Designing a nanobody against a phage tail assembly protein

The target is a phage tail assembly protein from Paenibacillus, or possibly one domain of it. The binder is a nanobody, and both chains are numbered sequentially.

Target sequence: MTEKKTTTPAEAENEGKHVLKFSKPFKFEDQEPITELVFDWDKVNGRKLIALSERLALNDMDSPIKAVNMKFQAAVCAEAAGVPFQLIEELPGGVFGRATAMAQSFLLGLE

Starting nanobody: EVQLVESGGGLVQAGGSLRLSCVASGITDSSDYLAWYRQPPGNERDWVATIQDGTKWYADSVKGRFTVSRDNAKNTLYLQMNSLEPEDTATYYCWDYTSDIWGQGTLVTVSS

Structure prediction before any mutation:
């Protein structure tokens, strides 16, 4: 799905990406504080989604709707942002909720 | 049922090395989402290292000294710990994100 590109720089720059800005810098471990997460949904193709679905607790009696499962959504966020999922789990609750909502929109095709 | 069993802990002198192992059983597929945590005596459990879809991350306190790795054929997660310091003394746990299962832990004591 990388064959067609937009001719406008703004559209090309925004293709497949979403930015979640924090109201306050977030420090994970002793790393430099971050002020945003950039979700590059192109990093999360169908093969990765299937692998995540098969490996996460989705093989258990968890929610049958994977797109609304917080554990699945958090893993998608981590893959898309190129960060460990421990970082996603440590986000302030409101930021975590926004991140997982963005992943849900991506999973449902509402980008 | 998924089970995780850590081993390789023990007493080591400061500056020394240890290799911890975490053997996973009951898993039919390779897991790409594994981590090491540690709990120093009387403290909260702290993240140490993660393997996530082949990519490795480390807590700043262990970068350059610890290396996490995986042997998929043996369903074994390793933690190579070099240049150990007394502050590395802790019970080390492996964790599988997929099953949300923890191992029983293996104690590492680093003497000065």
């Amino acid at each position: 799905m990388t064959e067609k590109k937009t001719t406008t720089p703004a559209e090309a720059e925004n293709e497949g990406k979403h930015v979640l800005k924090f109201s306050k810098p977030f420090k994970f471990e002793d790393q430099e504080p971050i002020t945003e997460l950039v979700f590059d949904w192109d990093k999360v193709n169908g093969r990765k989604l299937i692998a995540l679905s098969e490996r996460l607790a989705l093989n258990d009696m968890d929610s049958p709707i994977k797109a609304v499962n917080m554990k699945f959504q958090a893993a998608v966020c981590a893959e898309a942002a190129g960060v460990p999922f421990q970082l996603i789990e440590e986000l302030p609750g409101g930021v975590f909720g926004r991140a997982t909502a963005m992943a849900q929109s991506f999973l449902l095709g509402l980008e | 049922e998924v089970q995780l069993v850590e081993s390789g802990g023990g007493l080591v002198q400061a500056g020394g090395s240890l290799r911890l192992s975490c053997v996973a059983s009951g898993i039919t597929d390779s897991s790409d989402y594994l981590a090491w945590y540690r709990q120093p005596p009387g403290n909260e459990r702290d993240w140490v290292a993660t393997i996530q879809d082949g990519t490795k991350w480390y807590a700043d306190s262990v970068k350059g000294r610890f290396t996490v790795s995986r042997d998929n054929a043996k369903n074994t997660l390793y933690l190579q710990m070099n240049s150990l310091e007394p502050e590395d003394t802790a019970t080390y746990y492996c964790w599988d994100y997929t099953s949300d299962i923890w191992g029983q832990g293996t104690l590492v004591t680093v003497s000065s």

The site combines helical residues such as Lys48, Leu52, Arg55, Glu79, Phe85 and Gln86 with loop residues Phe28 to Gln31 and Gly82 to Pro84. The nanobody meets it with its three CDR loops and part of its framework.

All structures and outcomes here are computed, so experiments might show something different. Each candidate is compared with the parent sequence, meaning the best design so far.

Problem: In the binder, Tyr33 rests on target Leu52 and Phe85 and hydrogen-bonds to Glu79. Gln52 bonds to the target backbone at Val83 and Phe85, Thr98 lies against target Arg55, and Thr55 has no steady partner. Would you expect Y33S, Q52E, T55S and T98S to destabilise the complex?

Solution: Yes, it is likely destabilised. No reliable pose emerges, so new contacts are unknown. Glu52 may be repelled by target Glu79.

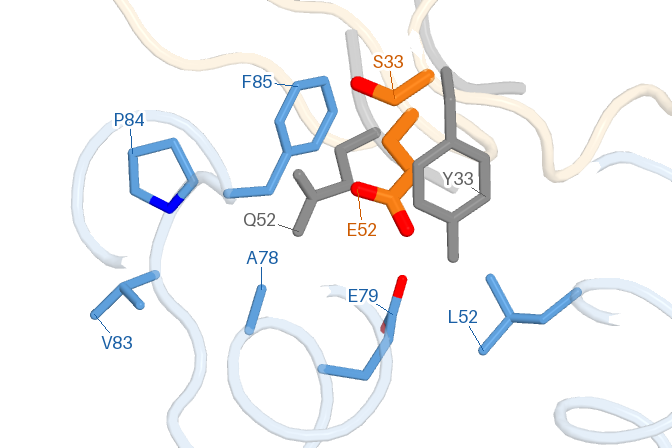
Q52E and Y33S overlaid on the parent pose near target Leu52, Glu79 and Phe85, with old side chains gray, new ones orange and target residues blue. In every panel, a dashed line is a polar contact in that particular model; the text counts only contacts that most of the models share.

Problem: Binder Thr50 hydrogen-bonds to target Gln86, while Tyr97 in CDR3 lies against target Lys71 and Phe85. Does the T50I, Y97A candidate bind more tightly or more loosely?

Solution: More loosely, by prediction, with an uncertain placement. Alanine probably leaves bare the surface that the tyrosine ring covered, though the two mutations cannot be separated.

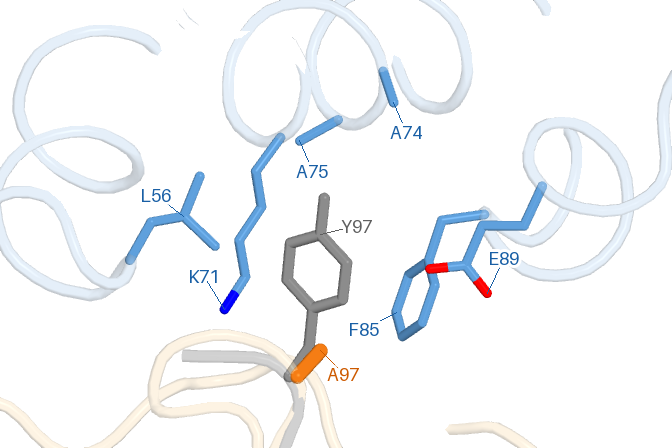
Y97A overlaid on the parent pose near target Lys71 and Phe85.

Problem: Binder Asp53 forms a salt bridge with target Lys48, Trp57 covers target Gly82 to Pro84, and Tyr97 and Thr98 meet Lys71. Is combining D53N, W57F, Y97R and T98N a gain, a loss or neutral?

Solution: A predicted loss, without a dependable structure. Removing a charge pair and shrinking the ring over the target loop could both contribute.

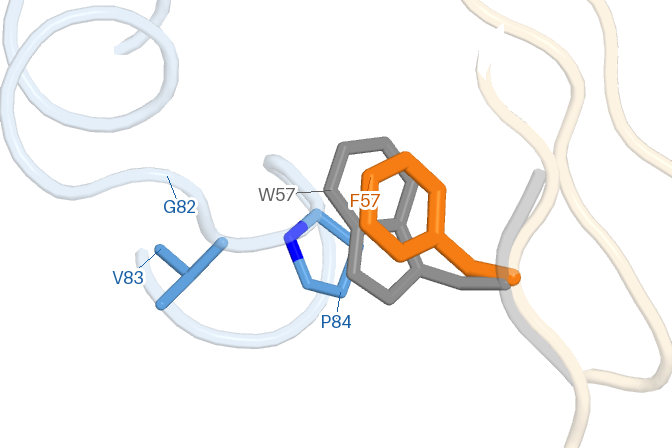
W57F overlaid on the parent pose beside target Gly82, Val83 and Pro84.

Problem: Binder Trp95 and Tyr97 both touch target Phe85, Thr50 bonds to Gln86, and Asp100 grazes Lys71. Should T50E, W95M, Y97W and D100E leave binding intact or change it?

Solution: They are predicted to change it for the worse. The pose is unresolved, but reshaping two aromatic neighbours of Phe85 may spoil the fit.

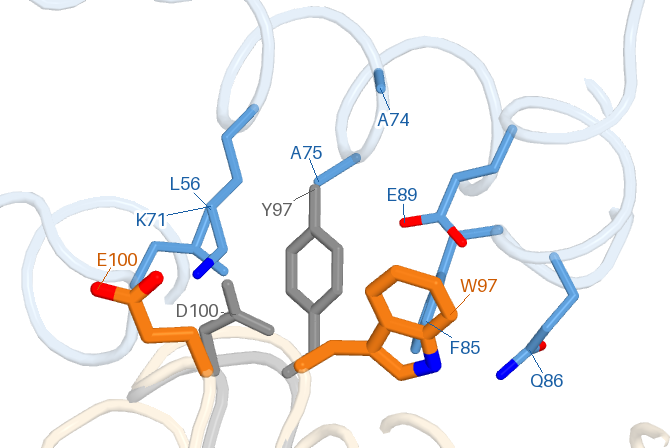
Y97W and D100E overlaid on the parent pose near target Lys71, Phe85 and Glu89.

Problem: Binder Tyr33 bonds to target Glu79, and Gln52 to the nearby target backbone. What is the expected outcome of Y33M with Q52D?

Solution: Probably diminished binding, with no clear pose. Methionine lacks the hydroxyl, and aspartate again brings a negative charge toward Glu79, a plausible penalty.

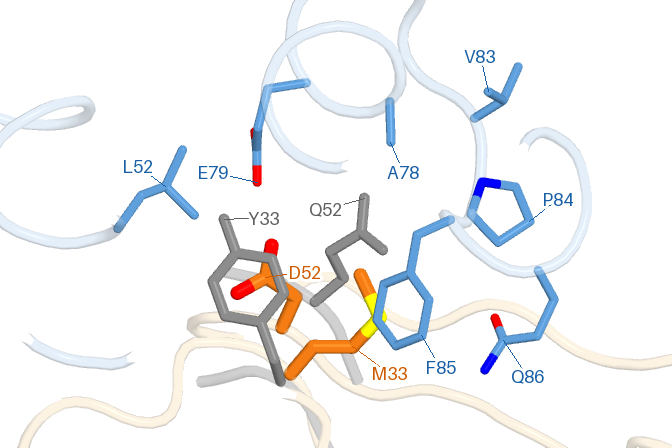
Y33M and Q52D overlaid on the parent pose near target Leu52, Glu79 and Phe85.

Problem: Binder Thr50, Gln52 and Trp57 line the target from Gly82 to Gln86, and Tyr97 bonds with Lys71. How do T50H, Q52R, W57V and Y97F affect binding strength?

Solution: Predicted strength decreases, and the placement is doubtful. Valine offers far less surface than tryptophan, but any of the four could be responsible.

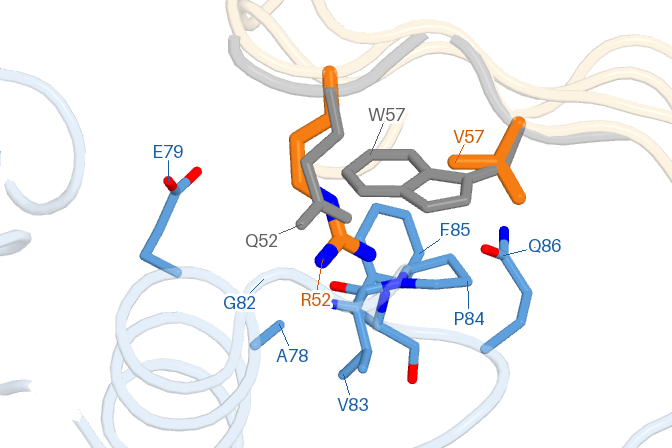
Q52R and W57V overlaid on the parent pose near target Glu79, Val83 and Pro84.

Problem: Binder Ser30 in CDR1 has no steady partner, and Tyr58 in CDR2 just brushes target Gln31. Would you expect S30N and Y58M to destabilise the complex?

Solution: No, it is likely stabilised, and this becomes the parent sequence. Asn30 still lacks a partner, but the Met58 backbone bonds to target Gln31, and the backbones of binder Asp60 and Ser61 bond to target Asp30. Binder Asp60 loses its bond to Gln31, and Thr98 its bond to Lys71. Better seating against the target loop may explain the gain.

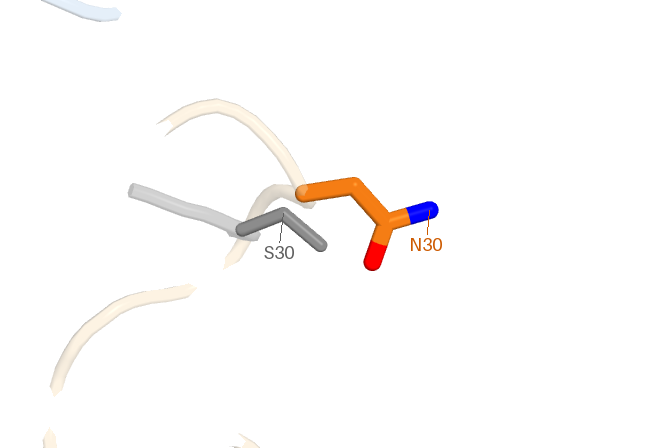
S30N with the old binder overlaid on the new pose, and no target residue close enough to draw.

Problem: Binder Asp32 grazes target Arg55 and Thr98 rests on it, while Gln52 bonds to the Val83 and Phe85 backbone and Met58 to Gln31. Does the D32R, Q52K, M58Y, T98N candidate bind more tightly or more loosely?

Solution: Much more loosely, the model suggests, with no trustworthy pose. Arg32 may repel target Arg55, and M58Y undoes half of the previous improvement's mutations.

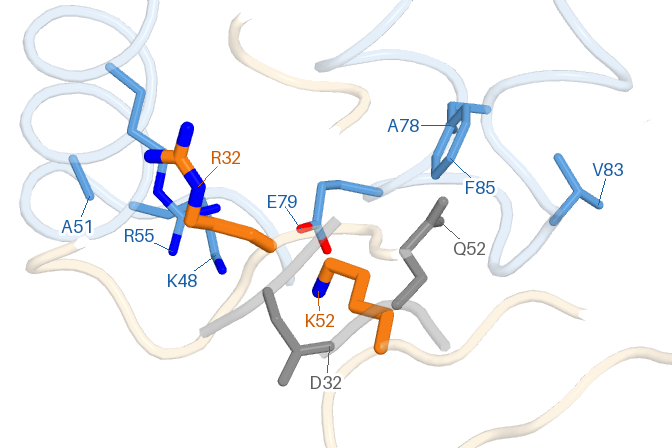
Q52K and D32R overlaid on the parent pose near target Lys48, Arg55 and Glu79.

Problem: Binder Asp32 sits at the edge of target Arg55, and Tyr33 meets Leu52, Glu79 and Phe85. Is D32N with Y33D a gain, a loss or neutral?

Solution: A large predicted loss, leaving the pose unsettled. In the parent's orientation, Asp33 would face acidic Glu79 and two nonpolar side chains, probably a poor match.

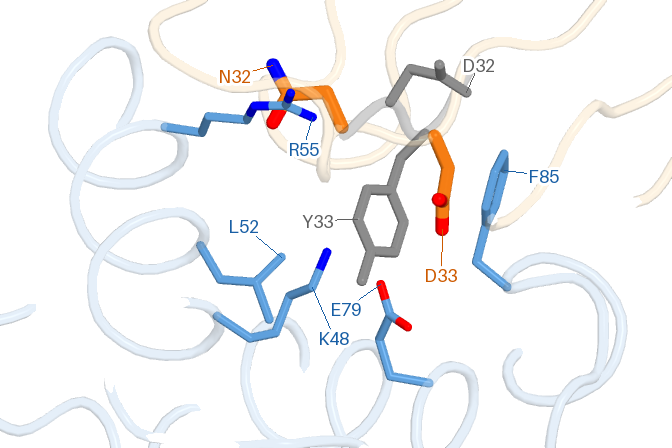
Y33D and D32N overlaid on the parent pose near target Leu52, Arg55 and Glu79.

Problem: The backbone of binder Ser31 bonds to target Arg55, which Asp96 lightly touches. Should S31G and D96N leave binding intact or change it?

Solution: The prediction is a sharp change for the worse, without a credible pose. Glycine may loosen CDR1, while asparagine removes a charge complementary to Arg55.

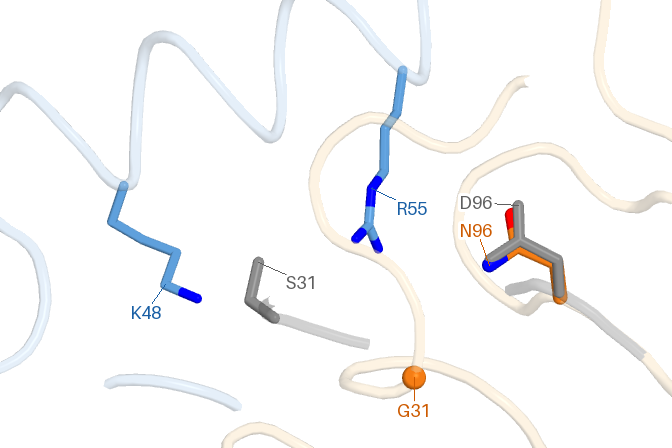
S31G and D96N overlaid on the parent pose near target Lys48 and Arg55.

Problem: Binder Ile27 skims target Arg55, and Trp57 lies across Gly82, Val83 and Pro84. What is the expected outcome of I27Q with W57V?

Solution: Probably greatly diminished binding, with the placement uncertain. Losing the broad tryptophan ring is the likelier cause, although I27Q is not excluded.

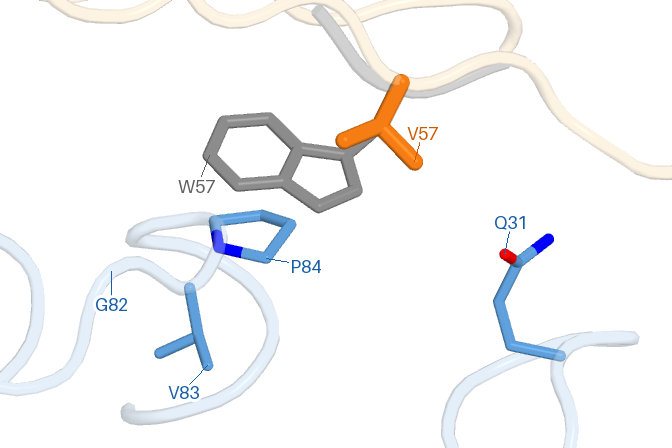
W57V overlaid on the parent pose near target Gln31, Val83 and Pro84.

Problem: Binder Ile27 and Asp32 graze target Arg55, Tyr33 bonds to Glu79, and Tyr97 touches Lys71, Ala75, Phe85 and Glu89. How do I27R, D32M, Y33W and Y97R affect binding strength?

Solution: Predicted strength decreases. Arg27 and Met32 remain peripheral. Trp33 reaches target Ala75 but drops the Glu79 bond, and Arg97 forms a salt bridge with Glu89 but abandons Lys71. Binder Tyr37 also stops resting on Gln86. The new contacts apparently do not repay those lost.

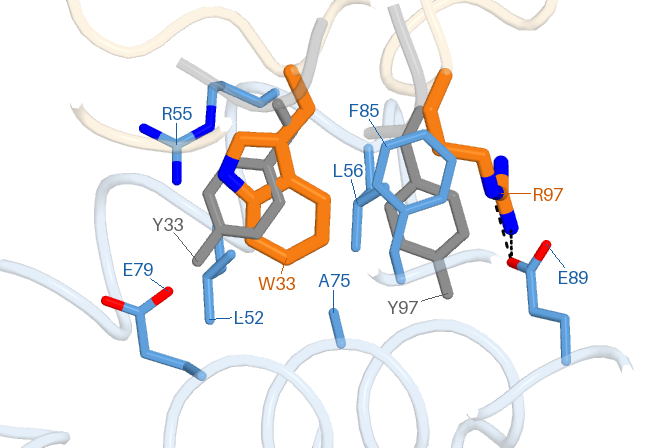
Y97R and Y33W among target Leu52, Ala75, Phe85 and Glu89.

Problem: Binder Asp32 borders target Arg55, Gln52 and Tyr97 touch Phe85, and Met58 bonds to Gln31. Would you expect D32R, Q52K, M58Y and Y97F to destabilise the complex?

Solution: Yes, likely severely, and no convincing pose remains. Three of these mutations have already lost together, so the cause may lie among them rather than in Y97F.

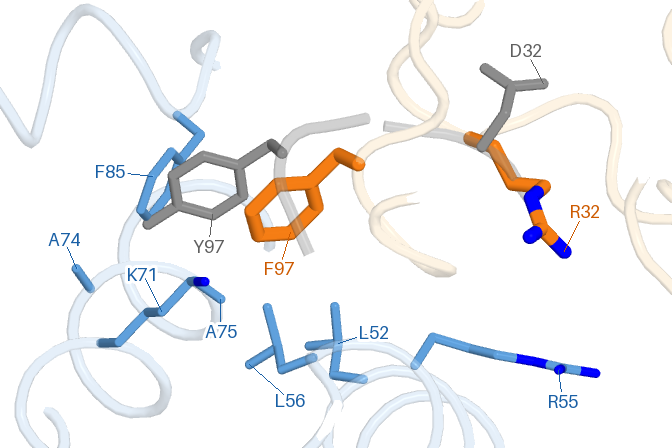
Y97F and D32R near target Arg55, Lys71 and Phe85.

Problem: Binder Asp32 lightly meets target Arg55, while Tyr33 covers Leu52 and Phe85 and bonds to Glu79. Does the D32G, Y33E candidate bind more tightly or more loosely?

Solution: Far more loosely, as modelled, with an unreliable pose. Glu33 may clash electrostatically with Glu79 in the parent's orientation, or losing Asp32 may matter more.

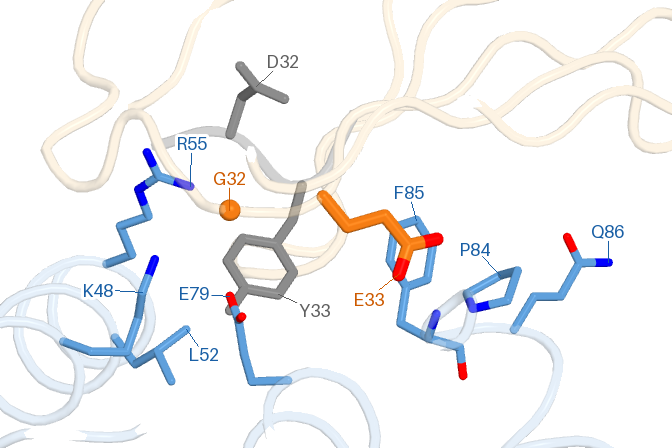
Y33E and D32G overlaid on the parent pose near target Arg55, Glu79 and Phe85.

Problem: Binder Gln52 bonds to the target backbone at Val83 and Phe85, and Thr98 rests on Arg55. Is Q52K with T98L a gain, a loss or neutral?

Solution: A predicted gain, giving a new parent sequence. Lys52 forms a salt bridge with target Glu79, Leu98 meets target Leu52 as well as Arg55, and Trp57 extends to Phe28, Gln31 and Leu87. The losses include binder Asp53's salt bridge to Lys48. Charge pairing and added nonpolar contact probably outweigh them, which suggests that Q52K's earlier defeats depended on its companions.

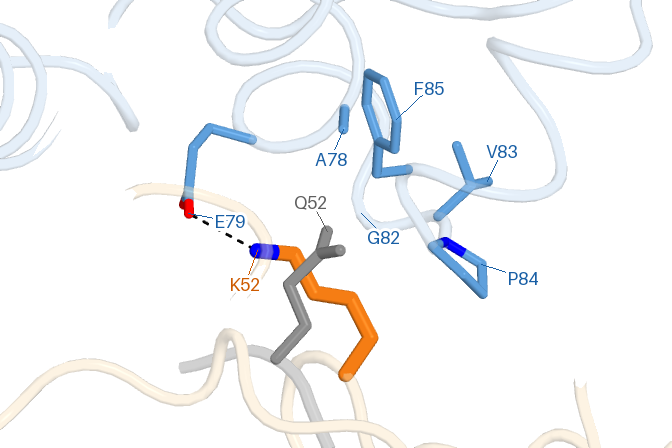
Q52K beside target Glu79, Val83 and Phe85.

Problem: Binder Tyr33 touches target Leu52 and bonds to Glu79, Thr50 rests on Pro84, and Thr55 and Lys56 have no steady partners. Should Y33E, T50I, T55R and K56T leave binding intact or change it?

Solution: They are predicted to change it greatly for the better, and all four are kept. The pose shifts. Glu33 bonds to target Gln86 and the Phe85 backbone, and Ile50 lies against Pro84 and Gln86. Binder Arg55 bonds to the target Gly82 backbone, and the Thr56 backbone to Gln31. Binder Asp29 switches its salt bridge from target Arg55 to Lys48. Y33E and T50I both appeared in losing candidates, so their fit probably depends on the other mutations and the new orientation.

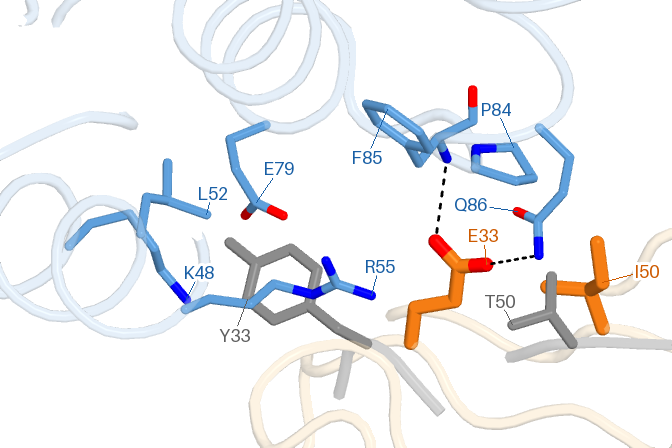
Y33E and T50I near target Pro84, Phe85 and Gln86.

This candidate is the overall best, with a confidently modelled interface and much better predicted binding than the start. It carries S30N, Y33E, T50I, Q52K, T55R, K56T, Y58M and T98L.

Final nanobody: EVQLVESGGGLVQAGGSLRLSCVASGITDNSDELAWYRQPPGNERDWVAIIKDGRTWMADSVKGRFTVSRDNAKNTLYLQMNSLEPEDTATYYCWDYLSDIWGQGTLVTVSS

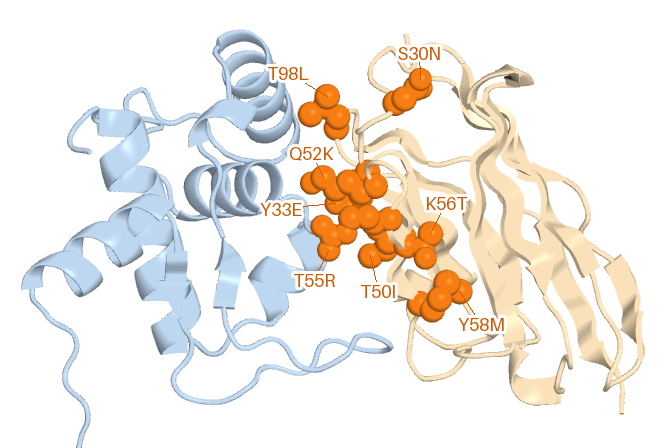
The final complex, with the target pale blue, the binder pale orange and side chains that differ from the start as orange spheres.

The predictions favor a binder that covers the target from Gly82 to Gln86 with both nonpolar surface and hydrogen bonds. At the binder's positions, that means a broad tryptophan at 57, isoleucine at 50, and polar partners at 33, 37 and 55. They also favor complementary charges: binder Lys52 for target Glu79, Asp29 for Lys48, and Asp100 for Arg55. Binder Tyr97 lies against target Arg55 and Phe85, with nonpolar Leu98 on Ala51, while the backbone at 56, 58 and 60 holds the target's Glu29 to Gln31 loop.

The predictions disfavor acids at binder position 52, smaller residues at 57, and replacing Asp32 or Tyr97. Every such candidate loses, though always with other mutations present. Glutamate at 33 is favored only in the shifted pose, so each side chain is best judged together with its neighbours.